# Nanobody substitutions against a halobacterial ester cyclase

Target, an ester cyclase from Halobacteria: MTDTTTRSDGAELAQRLIEEVWSKGQLEVIDEIVSEDYVDYFAGEPNVRGREGLKEYVTETRESFPDFGKDIEGLVVNGDSVALRFTATGTHEGEYGGIEPTGKEISFAGSIFFHIDDGEITATYESADMLGLMEQLDAV

Starting nanobody, numbered sequentially along the chain: QVQLVESGGALVQPGGSLRLSCAASGFTVSSYDPRWYRQAPGKEREWVAGMMKRPRIPSYEDSVKGRFTISRDDARNTVYLQMNSLKPEDTAVYYCNVHRKDSYWGQGTQVTVSS

Structure prediction before any mutation:
Amino acid sequence: MTDTTTRSDGAELAQRLIEEVWSKGQLEVIDEIVSEDYVDYFAGEPNVRGREGLKEYVTETRESFPDFGKDIEGLVVNGDSVALRFTATGTHEGEYGGIEPTGKEISFAGSIFFHIDDGEITATYESADMLGLMEQLDAV
Amino acid sequence: QVQLVESGGALVQPGGSLRLSCAASGFTVSSYDPRWYRQAPGKEREWVAGMMKRPRIPSYEDSVKGRFTISRDDARNTVYLQMNSLKPEDTAVYYCNVHRKDSYWGQGTQVTVSS
């Protein structure tokens, strides 16, 4: 019984981060599901630290792409680990990395590996096609 | 209090290389999107290169792609512009800029590429 409950809880935490936080901008959910000691690694490098860092990262991304969303394409759970692949979409309506708004619709794939501890997300390890994104914006 | 100071501008022959530095003090440069601009005599200031603070993704104006590289050294709180295969058209005052909600500018450094 206990192992099934743990796997369900991990999948739910990952789904809430993607759907409620990233796709809807519900930043208060971060205080519920993300650890104070949280770190996001992007392509193996520390990228974001703590709840406030994550709120800022989400906010800035959604300022550039107000309709930003991630669709989960597959999700697996094993113990305290969750992995998912996603397609991210949005419309470039705000400045992004020094690039003025182009109005272009973008789409790119990625994956995230989650580490869960004591009912909270403590780490995410993210890889995404940022080169493809920047090519769609005519920035590389 | 808050300051950006560019250095590394010089007179160089066509085909040469320079590295510009932009040292930040009074704030953490990794909290901002760094950018380089340049202004040739009689022209408006133009964007040359930029980099996202997270993830670290550079972007470049077409005329410098493949020749210029922007980078950031967080331990030294410094942004760089490596300029290779320099052309007379690259002659300008180069300005460092960092951007978030607010924006800070350096005073510029002169790059001259003599034909």

All structures and outcomes here were computed, and none was measured in an assay.

## Step 1: phenylalanine in place of Arg35, lysine in place of Ile57

This pair ranked far worse than the starting nanobody in the prediction. Arg35 in CDR1 had formed a salt bridge with target Glu95, and Ile57 in CDR2 had rested against target Met130 and Met134. The variant could not be placed reliably. Removing a charge pair or putting a charge beside methionines could each have been responsible.

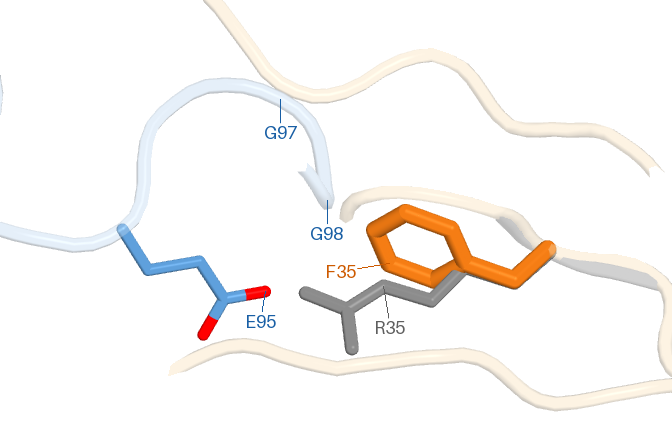
Phe35 overlaid on the earlier pose near Glu95, Gly97 and Gly98, with the old side chain gray, the new one orange and target residues blue. Here and below, any dashes link polar atoms that lie close in one sampled model; only those that persist from model to model count as bonds in the text.

## Step 2: isoleucine in place of Arg100

Predicted affinity fell with this CDR3 substitution. Arg100 had only grazed target Glu56 and Glu60, and the variant had no dependable pose. A positive charge near these helical glutamates may have helped even without close contact.

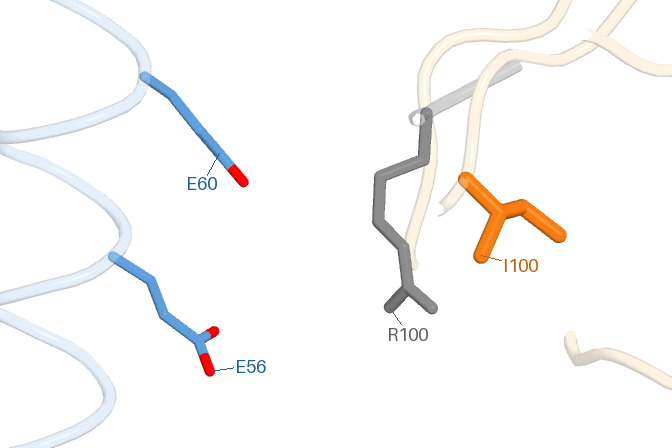
Isoleucine in place of Arg100, with target Glu56 and Glu60.

## Step 3: tyrosine in place of Arg54

This CDR2 substitution was predicted to be harmful. Arg54 had lain against target Asn47 and Tyr57 while forming salt bridges with Glu56 and Glu60. The variant's placement was uncertain, but a neutral tyrosine could not have supplied those charge pairs.

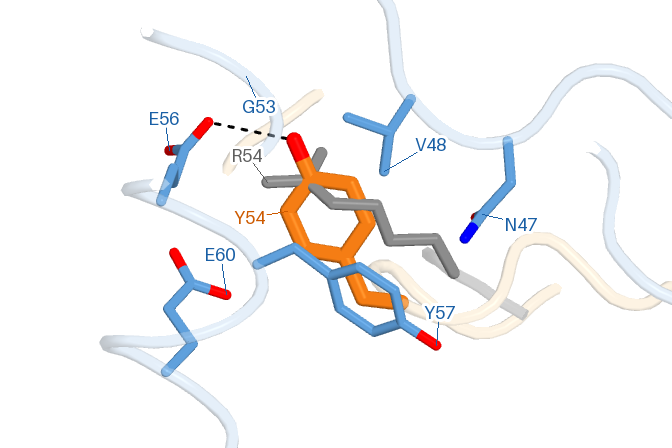
Tyrosine in place of Arg54, with target Asn47, Glu56, Tyr57 and Glu60.

## Step 4: serine in place of Arg35, phenylalanine in place of Met52

The variant came out far behind in the prediction. Serine removed the charge that had paired with target Glu95, while phenylalanine put a rigid ring where CDR2's Met52 had met target Tyr96 and Gly97. No reliable complex emerged, and the effects could not be separated.

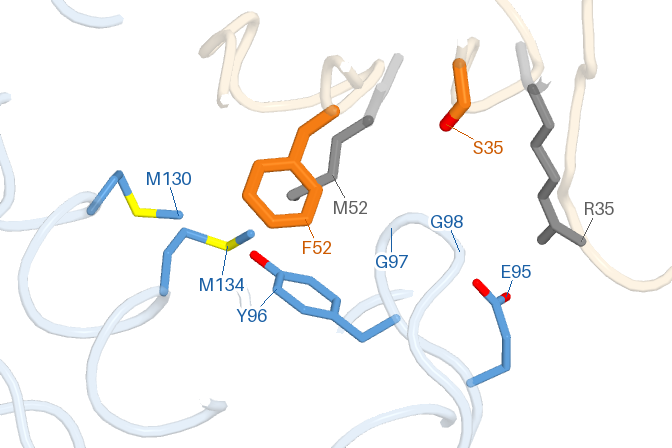
Ser35 and Phe52, with target Glu95, Tyr96 and Gly97.

## Step 5: leucine in place of Met52

Predicted affinity rose, and this variant became the parent sequence. Leucine kept methionine's contacts with Tyr96 and Gly97 in the target loop, and binder Ser59 gained contact with target Ile99. The branched, less flexible side chain may have settled more neatly against that loop.

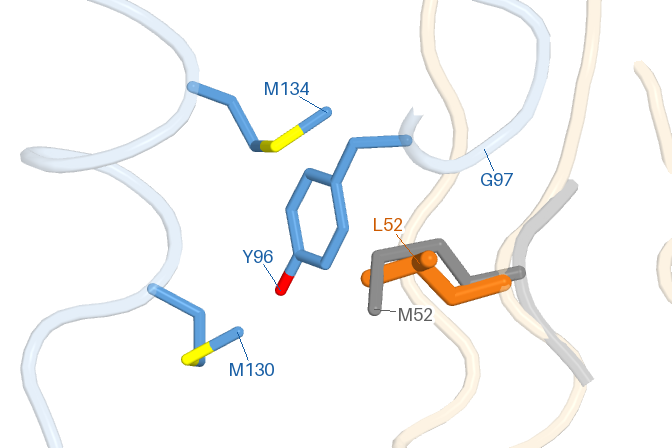
Leucine in place of Met52, with target Tyr96 and Gly97.

## Step 6: isoleucine in place of Pro55

This CDR2 substitution was predicted to be very harmful. Like proline, isoleucine touched target Phe42 and Met130. Despite some new contacts nearby, binder Arg54 lost its salt bridge to target Glu56, and binder Ser59 let go of target Gly97 and Ile99. Isoleucine's branching near the backbone may have shifted the loop.

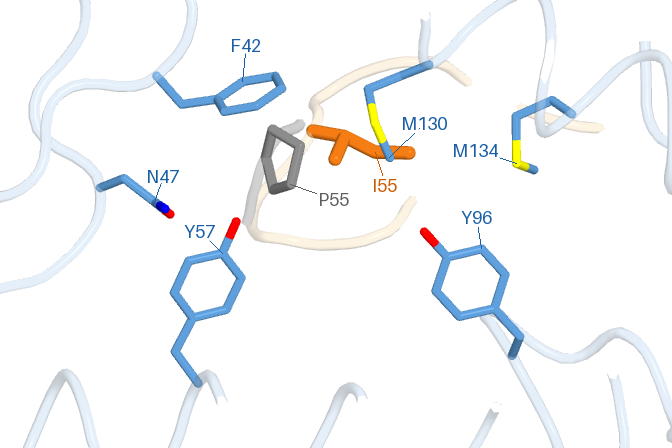
Isoleucine in place of Pro55, with target Phe42 and Met130.

## Step 7: asparagine in place of Pro34, arginine in place of Lys53

The pair came out ahead in the prediction, and both were carried forward. Position 34 in CDR1 made no lasting target contact before or after. In CDR2, Lys53 had paired with target Glu60, whereas arginine's broader charged group reached Glu56 too. Binder Arg54 gave up Glu60 and gained a hydrogen bond to the backbone of target Gly53. The wider reach was a plausible benefit, though neither substitution was tested alone.

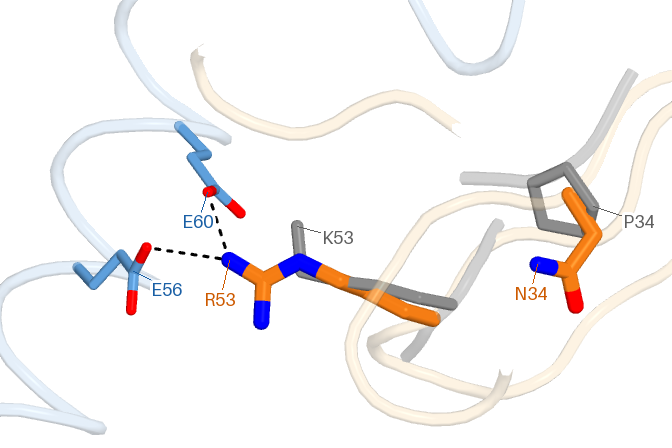
Asn34 and Arg53, with target Glu56 and Glu60.

## Step 8: leucine in place of Ile57

Leucine ranked worse than the parent sequence. It still met target Met130 and Met134, but binder Pro55 lost contact with target Tyr57. Moving the branch point outward may have altered how CDR2 sat against the target's helices.

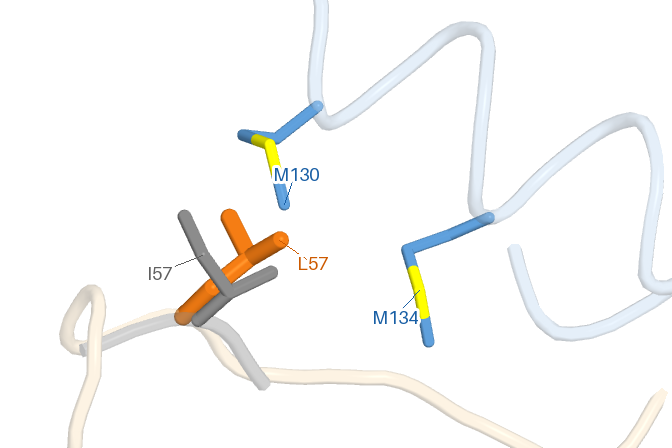
Leucine in place of Ile57, with target Met130 and Met134.

## Step 9: serine in place of Gly50, leucine in place of Arg100

Predicted affinity fell sharply. Ser50 in CDR2 hydrogen-bonded to the backbone of target Gly97, which glycine had only brushed. Arg100 had by now formed a salt bridge with target Glu56; leucine made no lasting contact, and binder Arg53 lost Glu56 as well. Losing those charge pairs fitted step 2, although serine may also have cost something.

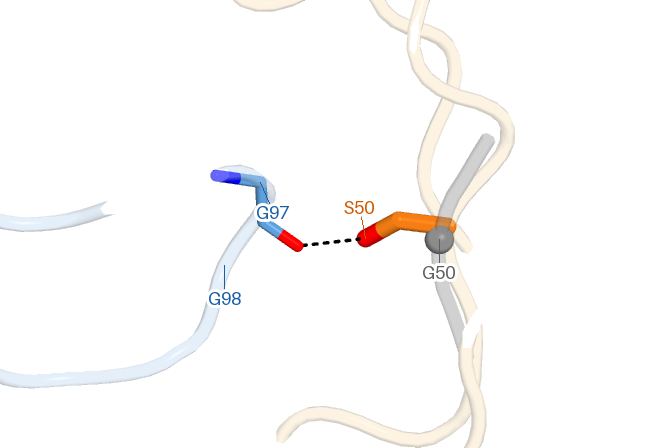
Serine in place of Gly50, with target Gly97 and Gly98.

## Step 10: histidine in place of Pro55, lysine in place of His99

Together these were predicted to be helpful, giving the next parent sequence. His55 kept proline's contacts with target Phe42 and Met130, exchanged Tyr57 for Met134, and hydrogen-bonded to Tyr96. Binder Arg54 gained hydrogen bonds to target Asn47 while releasing Gly53 and Glu56. In CDR3, His99 had only skimmed target Glu95, and lysine found no stable partner. A ring able to both pack and hydrogen-bond may have suited this site, but its contribution was not isolated.

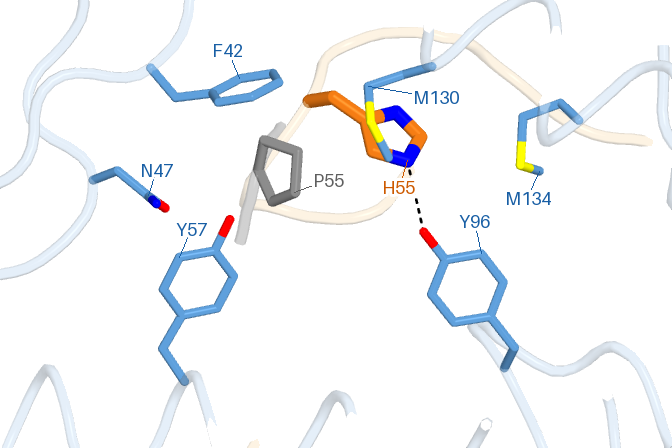
Histidine in place of Pro55, with target Phe42, Tyr96, Met130 and Met134.

## Step 11: phenylalanine in place of Arg54, asparagine in place of His55

This combination ranked far worse. Phe54 lay against target Val48, Glu56, Tyr57 and Glu60, without arginine's hydrogen bonds to Asn47 or salt bridge to Glu60. Asn55 hydrogen-bonded to target Asn47 and Tyr57 but lost Tyr96 and Met134. Binder Asp33 also came close to the like-charged target Glu60. The new contacts apparently could not offset the poorer charge match and lost bonds.

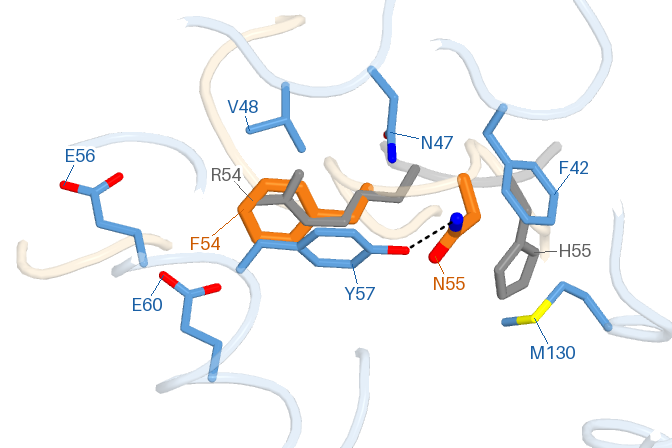
Phe54 and Asn55, with target Asn47, Val48, Glu56, Tyr57 and Glu60.

## Step 12: methionine in place of Arg54

Methionine came out behind in the prediction. It nestled against target Phe42, Tyr57 and Met130, giving up arginine's bonds to Asn47 and Glu60. Binder Arg53 and Arg100 also lost their salt bridges to target Glu56. Along with steps 3 and 11, this suggested that position 54 needed arginine's charged, hydrogen-bonding tip as well as its length.

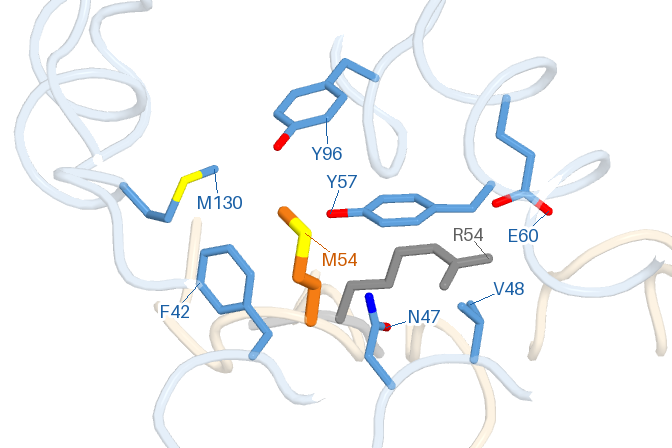
Methionine in place of Arg54, with target Phe42, Asn47, Tyr57, Glu60 and Met130.

## Step 13: threonine in place of Arg53, phenylalanine in place of Ile57

A large fall in predicted affinity followed. Short, neutral threonine lost the salt bridges to target Glu56 and Glu60, and binder Arg54 lost its hydrogen bonds to target Asn47. Phe57 retained isoleucine's contacts with target Met130, Leu131 and Met134. The missing charge was the more obvious cause, though the ring's bulk may have contributed.

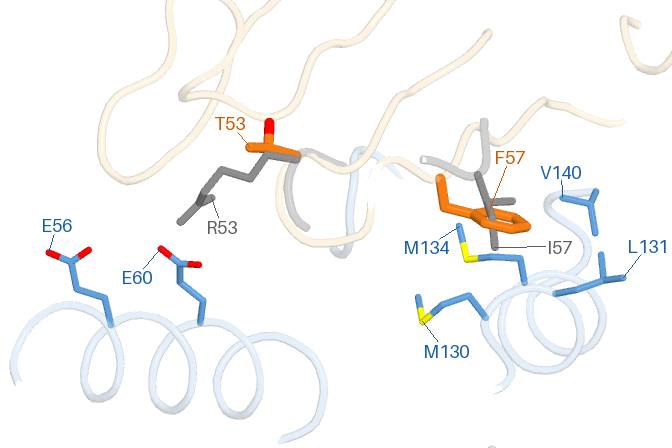
Thr53 and Phe57, with target Glu56, Glu60, Met130, Leu131 and Met134.

## Step 14: methionine in place of Leu52, valine in place of Ile57

The pair was predicted to be harmless but no better, so the parent sequence stayed. Met52 still met target Tyr96 and Gly97, and Val57 still met target Met130, Leu131 and Met134, though binder Lys65 lost a hydrogen bond to target Val140. Valine shares isoleucine's branching near the backbone, which may explain why it was tolerated in this pair.

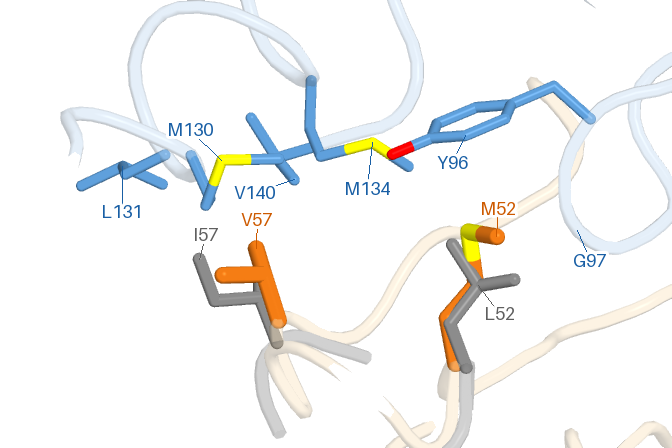
Met52 and Val57, with target Tyr96, Gly97, Met130, Leu131 and Met134.

## Step 15: aspartate in place of Leu52, lysine in place of Arg56

Predicted affinity fell with these CDR2 substitutions. Asp52 lost leucine's contacts with target Tyr96 and Gly97, and Lys56 lost arginine's faint ones with target Ala43 and Glu45. Binder His55 moved from target Tyr96 and Met134 toward Tyr57. A carboxylate probably suited the aromatic patch poorly, although it was not tested alone.

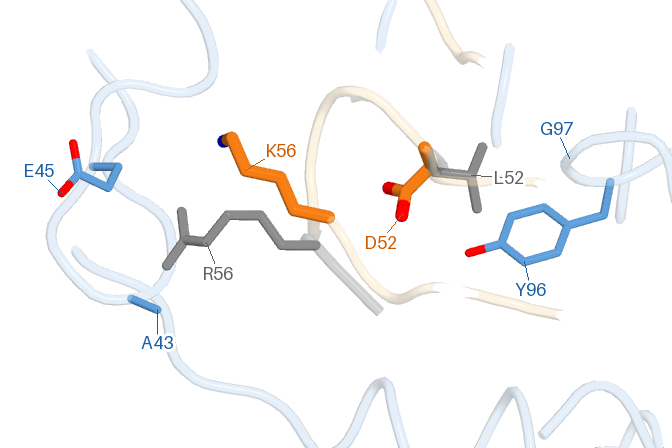
Asp52 and Lys56, with target Ala43, Glu45, Tyr96 and Gly97.

## Step 16: methionine in place of Gly50, leucine in place of Pro58

These CDR2 substitutions were predicted to be strongly harmful. Gly50 had made only glancing contact with target Gly97, as had Pro58 with target Ala139 and Val140. With no trustworthy pose for the variant, contacts did not explain the result; crowding or a changed loop shape was possible.

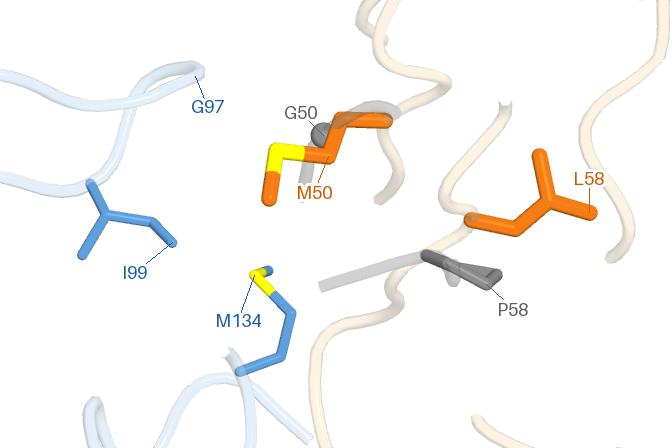
Met50 and Leu58, with target Gly97, Ile99 and Met134.

## Step 17: glycine in place of Leu52

Glycine ranked worse. It formed a backbone hydrogen bond with target Gly97 but had no side chain to cover Tyr96. Binder Arg35 lost its salt bridge to target Glu95, binder Asp33 approached that like charge, and framework Trp47 lost target Gly98 and Ile99. Leucine's bulk had probably helped hold this target loop in register.

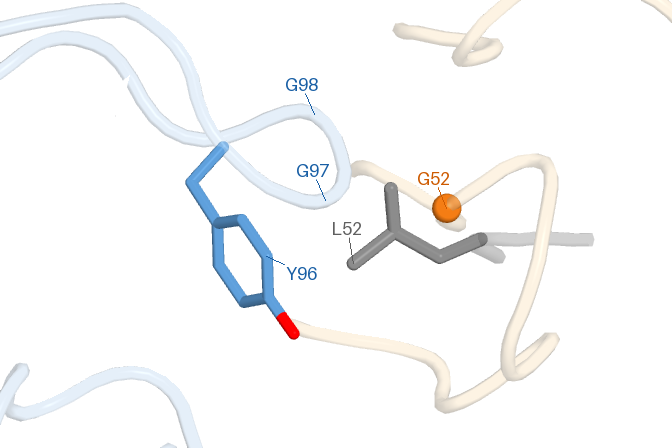
Glycine in place of Leu52, with target Tyr96, Gly97 and Gly98.

## Step 18: asparagine in place of Arg56

Predicted affinity stayed about level, and the substitution was not kept. Arg56 had only brushed target Ala43 and Glu45, and asparagine made no lasting contact, so this position appeared to contribute little.

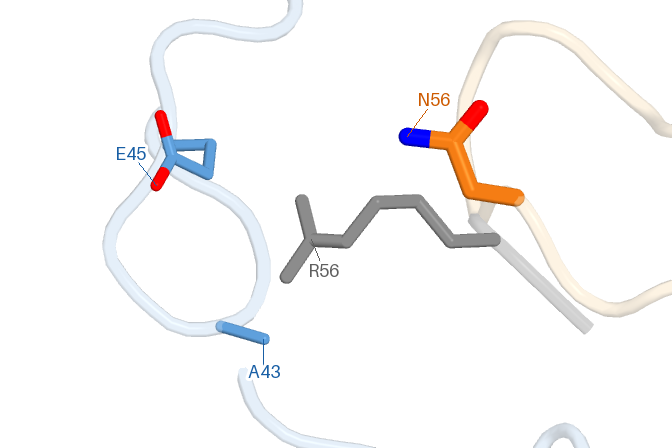
Asparagine in place of Arg56, with target Ala43 and Glu45.

## The resulting design

The best design, from step 10, carried Asn34, Leu52, Arg53, His55 and Lys99. It ranked far better than the start, with a confidently predicted interface.

Final sequence: QVQLVESGGALVQPGGSLRLSCAASGFTVSSYDNRWYRQAPGKEREWVAGMLRRHRIPSYEDSVKGRFTISRDDARNTVYLQMNSLKPEDTAVYYCNVKRKDSYWGQGTQVTVSS

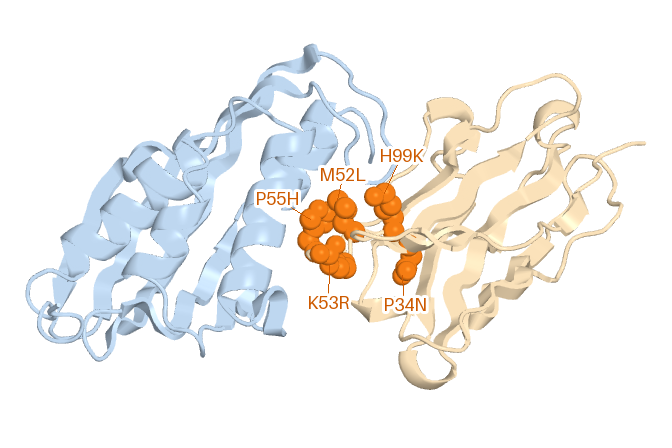
The final complex, with the target pale blue, the binder pale orange and side chains that differ from the start as orange spheres.

## What the predictions favored

CDR2 carried most of the modelled interface. Facing target Glu56 and Glu60, the predictions favored arginine at binder positions 53, 54 and 100, with Arg54 also hydrogen-bonding to target Asn47. Binder Arg35 paired with target Glu95, though it was never substituted alone.

Against target Tyr96 and Gly97, binder position 52 did best with a medium-sized nonpolar side chain, preferably leucine. The target's Met130, Leu131 and Met134 suited isoleucine at binder position 57, or possibly valine. Between these patches, the best design had histidine at position 55, combining packing with a hydrogen bond. Framework Trp47, Tyr60 and Lys65 added contacts with target loops but were not varied.

The predictions argued against neutral replacements for the arginines at 35, 53, 54 and 100, and against glycine at 52, isoleucine at 55 and leucine at 57. Aspartate at 52, lysine or phenylalanine at 57, and larger residues at 50 were also suspect, though each appeared only in a losing pair.